User: The target is a bacterial UmuC domain-containing protein.

Target sequence: MDNTQKYAVIDLKSFYASVECILRKLDPLNTNLVVADESRTEKTICLAVSPALRSYNISGRLRLFELIQKVKTINYERLKIAKYFSAKSYNHLELINNPNLELDYIVAKPRMSTYIDYSSKISVFI

Starting minibinder sequence: QDMIDRMANNFAARYPHKAGEAYRMARRVRSLFRKYKEKHDDDDDEKSEKVYIQLLILLAMYLQYLAAQ

A model of the two together, with the target as the first chain:
Amino acid sequence: MDNTQKYAVIDLKSFYASVECILRKLDPLNTNLVVADESRTEKTICLAVSPALRSYNISGRLRLFELIQKVKTINYERLKIAKYFSAKSYNHLELINNPNLELDYIVAKPRMSTYIDYSSKISVFI
Amino acid sequence: QDMIDRMANNFAARYPHKAGEAYRMARRVRSLFRKYKEKHDDDDDEKSEKVYIQLLILLAMYLQYLAAQ
């Protein structure tokens, strides 16, 4: 007996990233964004990775330096095909439709009290 | 074009076979906001914007679930 129809499963990794996108007036499924405190160290764990960014075969649980290296590898491969980049973009639809865009992402500082506040309010609406 | 429409249209462009479900949820989210506004027409703009943001987060989470199906 599977009850998935009754309740939405909230994935905390995608939830934090979705909140940060929405507050920036950006679409979480179309925006490359990571939630991490880059001021600590690049070894810090990324608290969340947006769905758009995860679509590039990027793990949802990784350290910031691993994300940096993965993006460099992706851009190296993209550059081999495109020959040049004309600009950077964190917009996933732009990136899949224009090979001359360098893959970029937003780093959002964690705001845990904000995430807790929105998570309790969403439960009320469901 | 508002944020609800942008999210639904972006999803439909990427997942055309699930576009109907995405548009149905977008309409439901819009209806929920209109229902809230009818019940709370004396609320200030800050409260209404927070509710709109909450509903956008709900839509985002649903669309992420729908994409994974």

Model: The structures and the direction of every change in binding are computed predictions, and none has been checked by measurement.

User: What does R14P do in the binder's first helix?

Model: R14 lies against the target's H92. Replacing it with proline is expected to hurt, so the starting sequence remains the working design. P14 makes no lasting contact with the target. Proline probably lacks the reach of arginine, and with no backbone NH it may also disturb the helix.

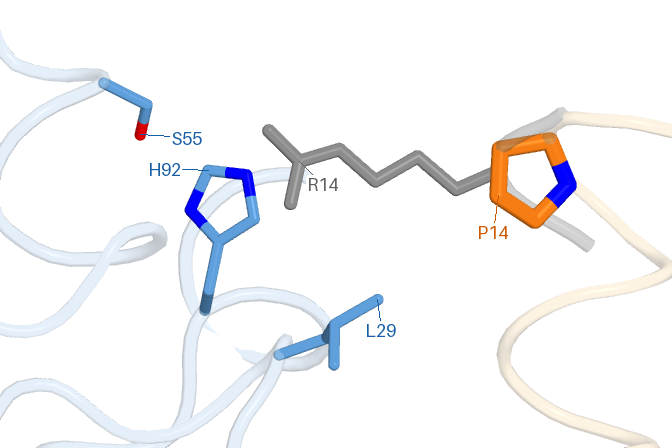
R14P near target L29, S55 and H92, with the old side chain in gray, the new one in orange and target residues in blue. Throughout, dashed lines are the polar contacts of just the one model drawn; some don't hold up in repeat predictions, and the text doesn't count them.

User: What about M7R, in the same helix?

Model: M7 rests on the target's I22 and D27. The edit is predicted to be strongly deleterious. The mutant cannot be placed reliably on the target, so its contacts are unknown. Although an aspartate is nearby, burying a charge beside the nonpolar I22 may be too costly.

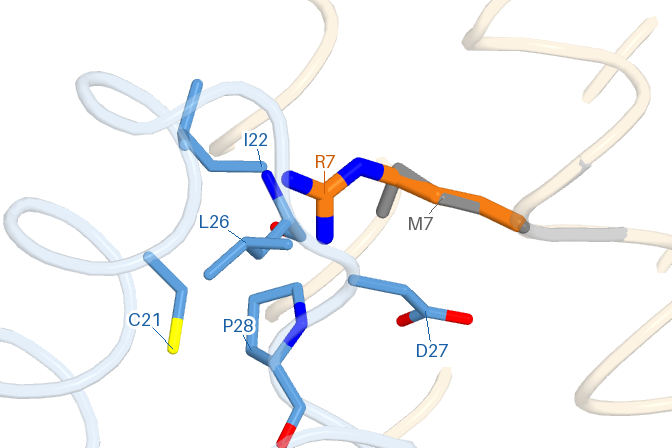
M7R overlaid on the working design's pose, with target I22, L26, D27 and P28.

User: And M7Y?

Model: This puts an aromatic ring where methionine meets target I22 and D27. The modelled interaction gets much weaker. Y7 keeps both contacts, adds target P28 and hydrogen bonds to the backbone of L26. However, binder M3, L55 and L63 lose their respective contacts with target D27, F125 and L29. The rigid ring may shift the binder enough to outweigh its local gains.

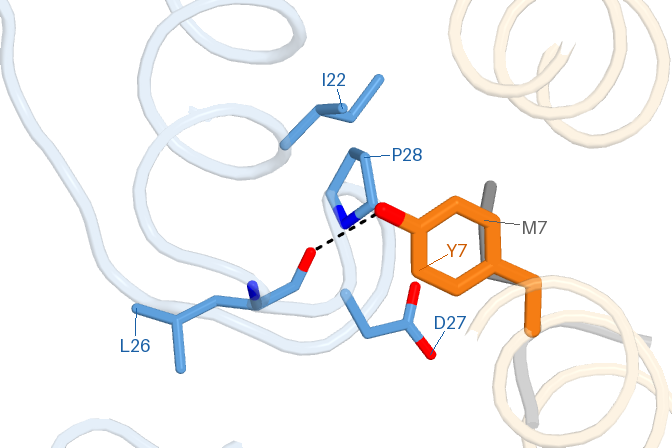
M7Y beside target I22, L26, D27 and P28.

User: How does F11I fare?

Model: F11, also in helix 1, leans on target L29. Isoleucine here is predicted to be deleterious. It still touches L29, but binder N10, R14 and L63 lose contact with target L93, H92 and L29, respectively. The larger phenylalanine may hold this region in place better than a short, branched side chain.

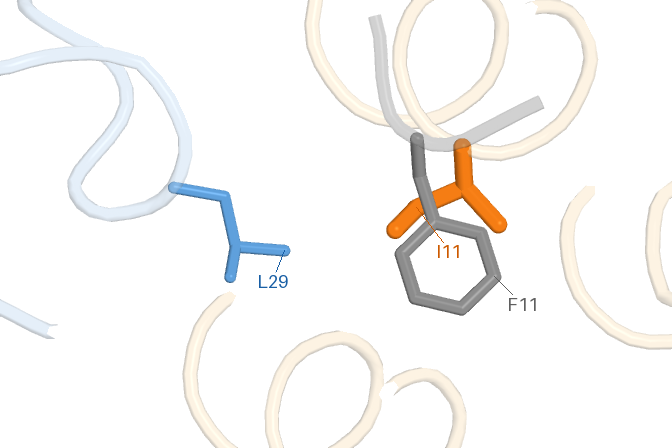
F11I next to target L29.

User: What happens with M7E?

Model: The methionine against target I22 and D27 becomes an acid, and this is expected to hurt badly. E7 touches only target P28, while binder M3 comes away from L26 and D27. Repulsion from D27 is plausible, but since arginine also fares poorly, losing methionine's nonpolar fit may be the shared problem.

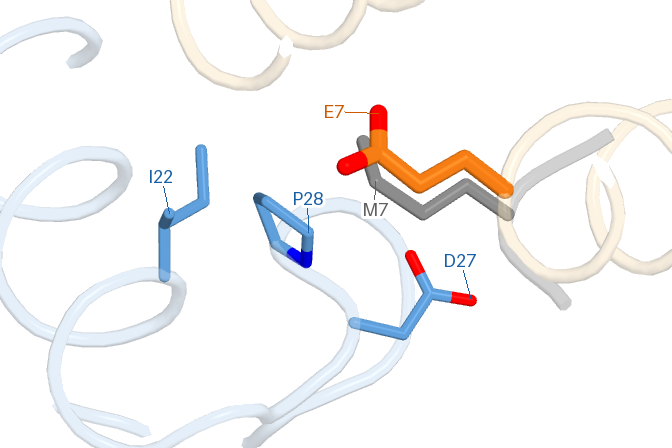
M7E with target I22, D27 and P28.

User: What does Q64F do in helix 3?

Model: Q64 hydrogen bonds to target S14 and S18 and sits against L29 and P51. With phenylalanine, the modelled interaction gets weaker. The ring contacts target S14, P28, L29 and P51 but cannot form those hydrogen bonds, and binder M7 leaves target I22. An amide seems the better match for a patch containing serine hydroxyls.

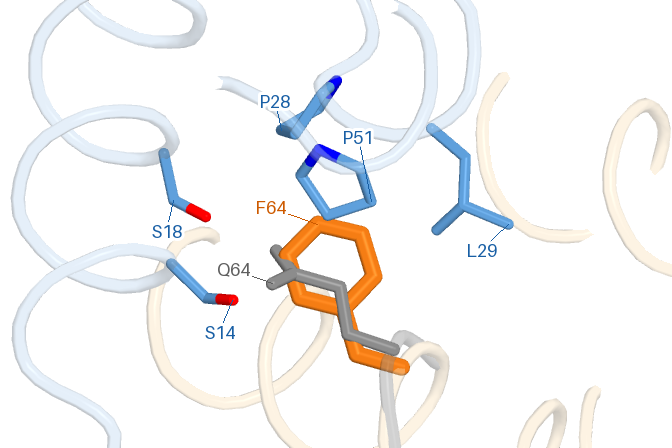
Q64F among target S14, S18, P28, L29 and P51.

User: And N10M, back in helix 1?

Model: N10 makes a hydrogen bond to target D27 and touches L93. Methionine is predicted to be highly deleterious, and no dependable binding arrangement emerges. Its side chain cannot donate a hydrogen bond, which suggests that the polar link to D27 helps position the helix.

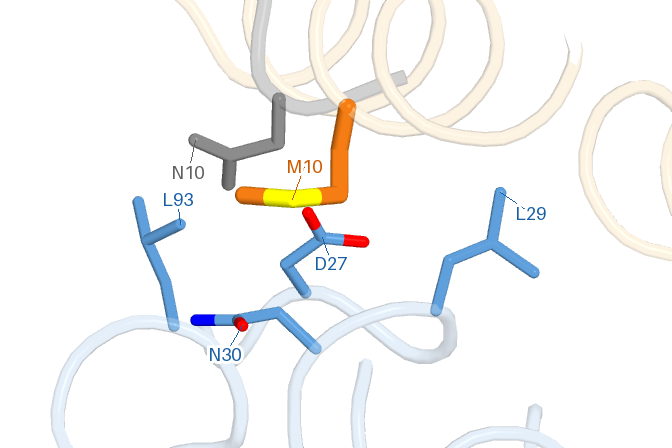
N10M near target D27, L29, N30 and L93.

User: What is the effect of L56P?

Model: L56, in helix 3, presses against target I22. The modelled interaction becomes far weaker, and the mutant's position on the target is uncertain. Proline removes leucine's nonpolar reach and probably distorts the helix that supplies most of the interface.

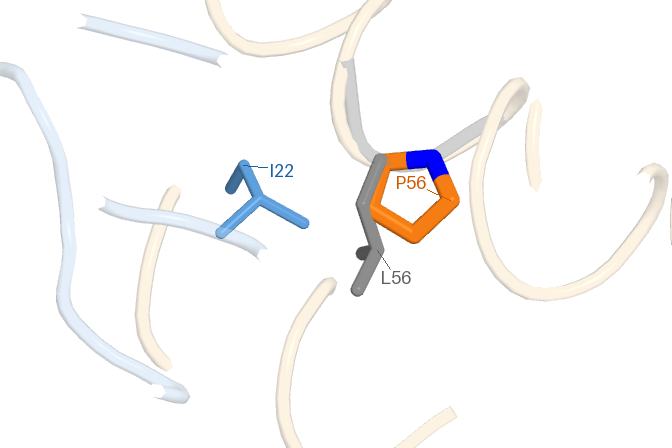
L56P superimposed on the working design's pose, beside target I22.

User: How about R14H?

Model: This exchanges the arginine lying on target H92 for a shorter ring. It is expected to hurt. H14 nevertheless hydrogen bonds to H92 and touches both it and target L93, while binder L63 loses target L29. These contacts do not readily explain the result, and they show that a new hydrogen bond need not improve a design.

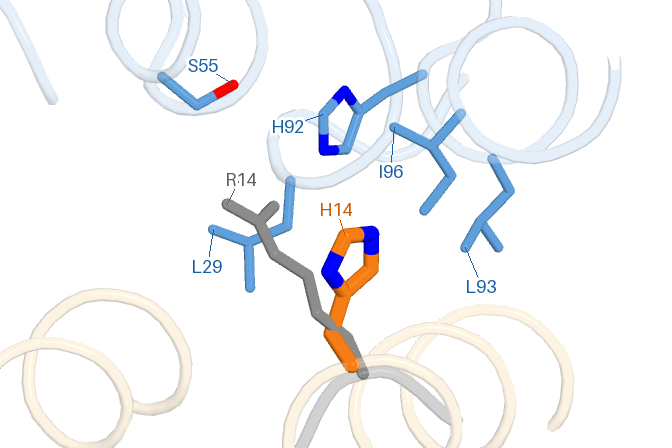
R14H with target L29, H92, L93 and I96.

User: What does I57W do?

Model: I57, in helix 3, sits in a hydrophobic pocket formed by target F15, V19, I22 and Y118. Tryptophan is predicted to be severely deleterious. There is no trustworthy pose to inspect, but the likely cause is that the double ring is too large for a space that isoleucine already fills.

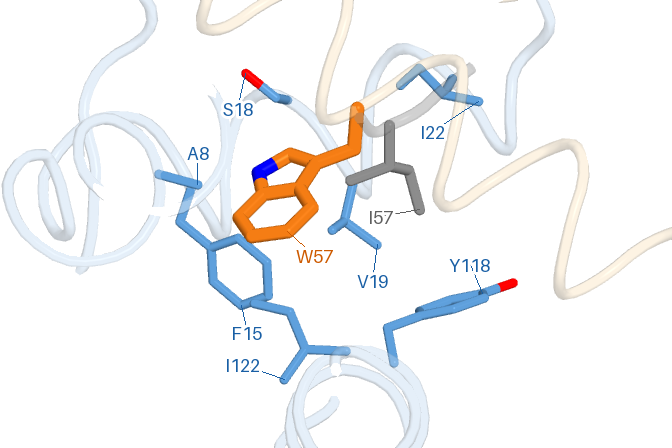
I57W amid target F15, V19, I22, Y118 and I122.

User: And L56G?

Model: This removes the side chain that covers target I22. The modelled interaction gets much weaker. G56 only grazes I22, and binder M3 loses target L26 and D27. A new salt bridge from binder E49 to target K25 does not compensate. As with proline, the cost probably combines lost hydrophobic packing with a less stable helix.

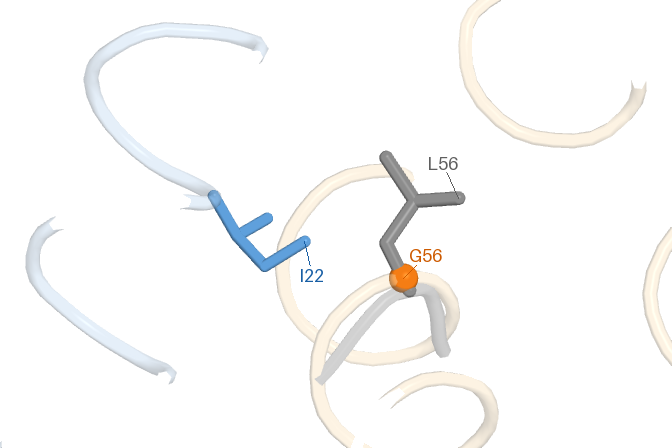
L56G beside target I22.

User: What about A68N?

Model: A68, near the end of helix 3, has no persistent target contact. The edit is predicted to be neutral and is not kept. N68 finds no partner either, which is probably why it matters so little. Binder L63 loses target L29 here too, so that contact appears dispensable.

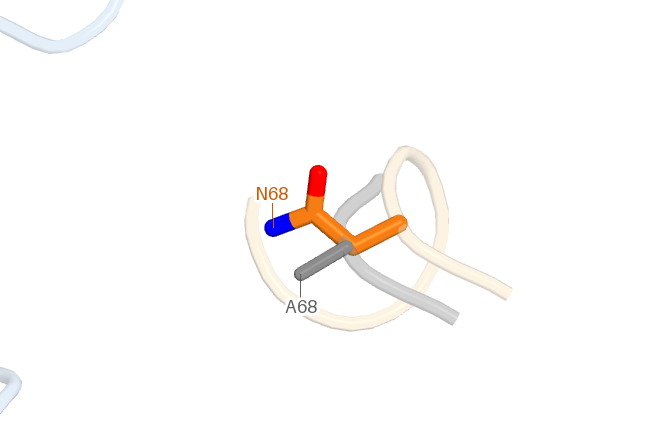
A68N, with no target residue close enough to be drawn.

User: How does M3Y turn out?

Model: M3, early in helix 1, lies along the target loop at K25, L26 and D27. Tyrosine is expected to hurt greatly. The mutant has no well-defined placement, so I can only infer that flexible methionine follows this loop in a way that a bulky ring cannot.

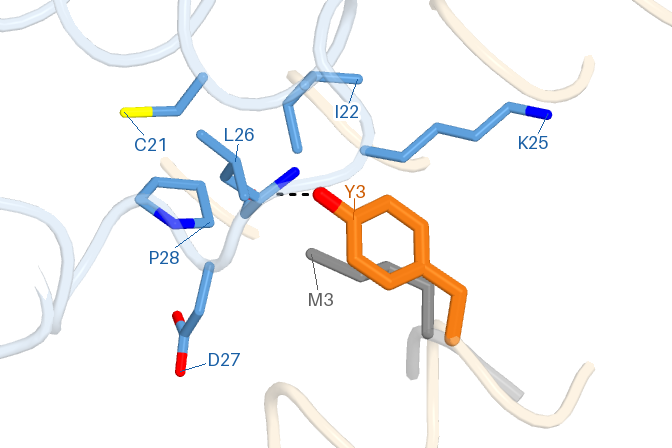
M3Y near target I22, K25, L26, D27 and P28.

User: What happens with L63R?

Model: L63, in helix 3, touches target L29. The modelled interaction gets stronger, and this mutant becomes the working design. R63 forms a salt bridge with target D27, and binder L58 picks up target F125. Some contacts disappear, including those of binder N10 and R14 with target L93 and H92. The gain probably comes from trading a dispensable nonpolar contact for a charge pair that arginine is long enough to make.

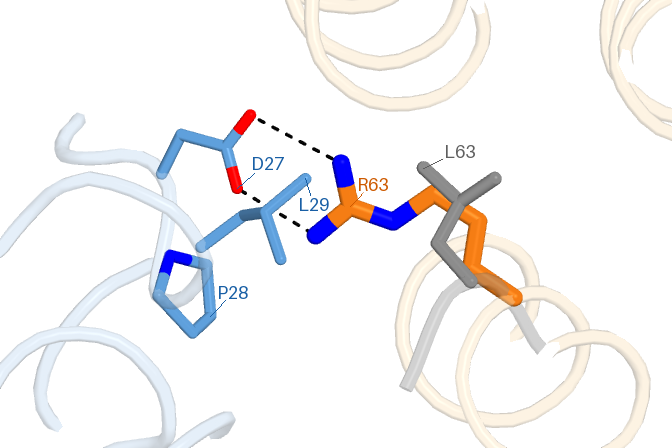
L63R with target D27, P28 and L29.

User: What does M7S do on that background?

Model: In the working design, M7 rests on target D27. Serine is predicted to be strongly deleterious. S7 scarcely reaches D27, which also loses its contact with binder M3, its hydrogen bond with N10 and its salt bridge with R63. Methionine's size and flexibility appear to support the whole arrangement around this aspartate.

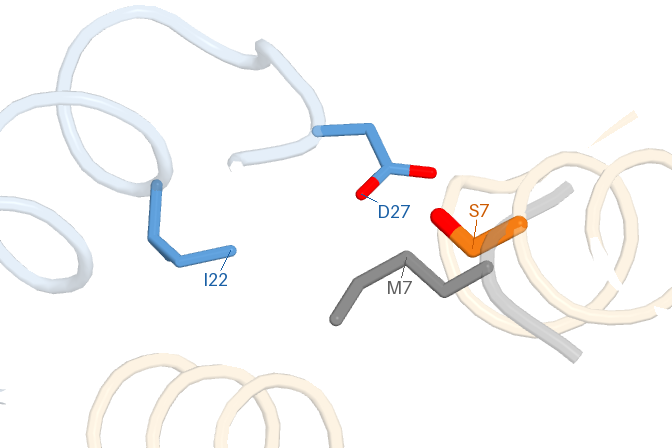
M7S beside target I22 and D27.

User: And M25I, in the binder's second helix?

Model: M25 makes no sustained contact with the target. The modelled interaction is essentially unchanged, so the working design keeps methionine. I25 also stays off the interface, while target F125 exchanges binder L58 for V51. The position seems to contribute little to recognition.

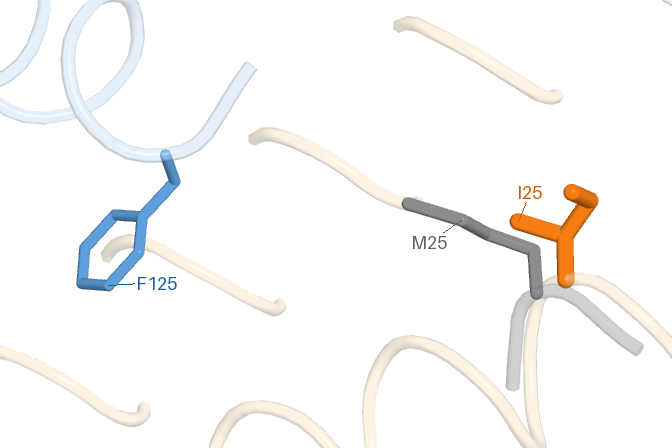
M25I shown with target F125.

User: What is the effect of Q54T?

Model: Q54, in helix 3, contacts target Y118 and K121 in the working design. Threonine is expected to help, and it joins L63R in the working design. T54 gives up Y118, keeps K121 and gains target I122 and F125, while binder L58 leaves F125. A compact side chain with a methyl group probably suits this largely nonpolar surface better than a long amide.

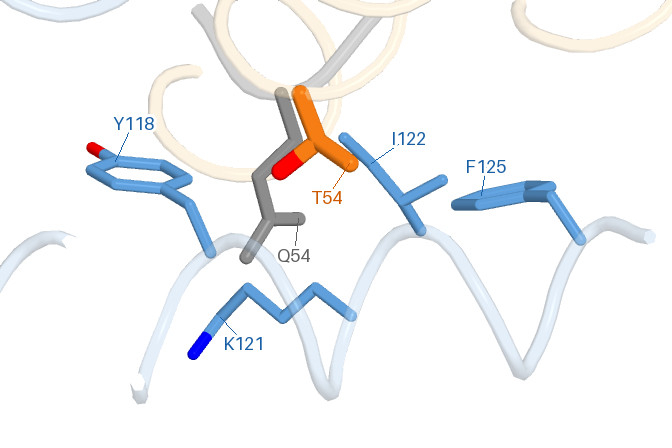
Q54T among target Y118, K121, I122 and F125.

User: How about L58I, one turn along?

Model: L58 now just brushes target I122. The swap is predicted to be neutral and is not carried forward. I58 does settle against target I122 and F125, but the added contact brings no clear benefit, perhaps because binder T54 already covers both.

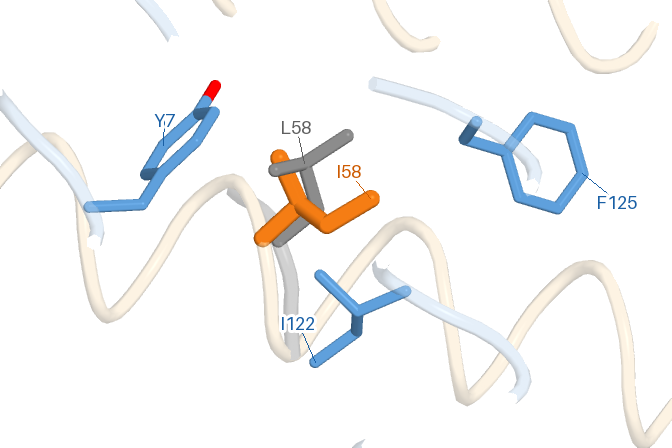
L58I near target Y7, I122 and F125.

User: What does A60Y do?

Model: A60, in helix 3, is in glancing contact with target S18 and P28. With tyrosine, the modelled interaction gets far weaker. Y60 hydrogen bonds to target S14 and lies against S18, P28 and P51, while binder R14 loses a hydrogen bond to the backbone of target L29. The contacts alone do not explain so large a drop, though the ring may crowd a spot where the helix needs to approach closely.

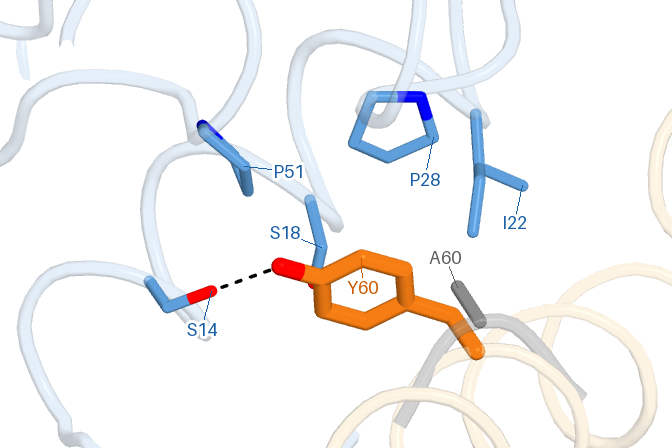
A60Y with target S14, S18, I22, P28 and P51.

User: Which design is best overall?

Model: It is L63R/Q54T, which has a confidently predicted interface and a much stronger modelled interaction than the starting design.

Its sequence is: QDMIDRMANNFAARYPHKAGEAYRMARRVRSLFRKYKEKHDDDDDEKSEKVYITLLILLAMYRQYLAAQ

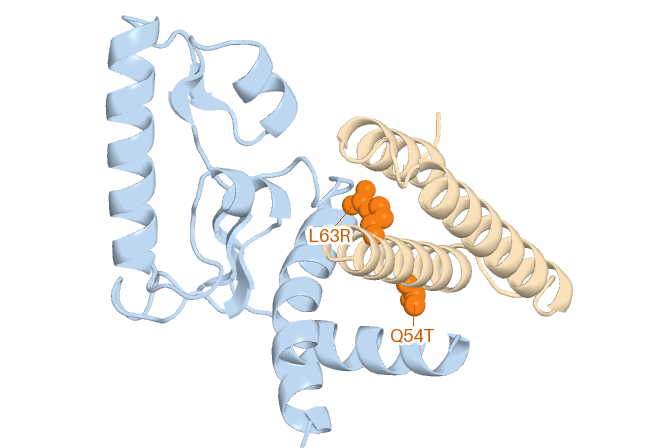
The whole L63R/Q54T complex, with the target in pale blue, the binder in pale orange and the edited side chains as orange spheres.

User: What does this target want from a binder?

Model: The predictions favor a closely fitting, mostly nonpolar face on helix 3. Binder I57 occupies the pocket of target F15, V19, I22, Y118 and I122, with L56 against I22 and I53 and M61 packing nearby. Compact threonine is preferred to glutamine at binder position 54, where it meets target K121 and I122 and joins binder V51 and L55 around target F125.

They also favor polar partners for the target's D27: a hydrogen bond from binder N10 and a salt bridge from R63. Flexible methionines at binder positions 3 and 7 line that loop, while F11 and R14 cover target L29. Glutamine is preferred to phenylalanine at binder position 64, although its initial hydrogen bonds are absent from the final model.

The edits predicted to be most harmful put large rings at binder positions 3, 7, 57 or 60, a charged or very small residue at 7, methionine at 10, or proline or glycine at 56. Extra contacts alone are a poor guide, since several mutants gain them and are still expected to bind less well.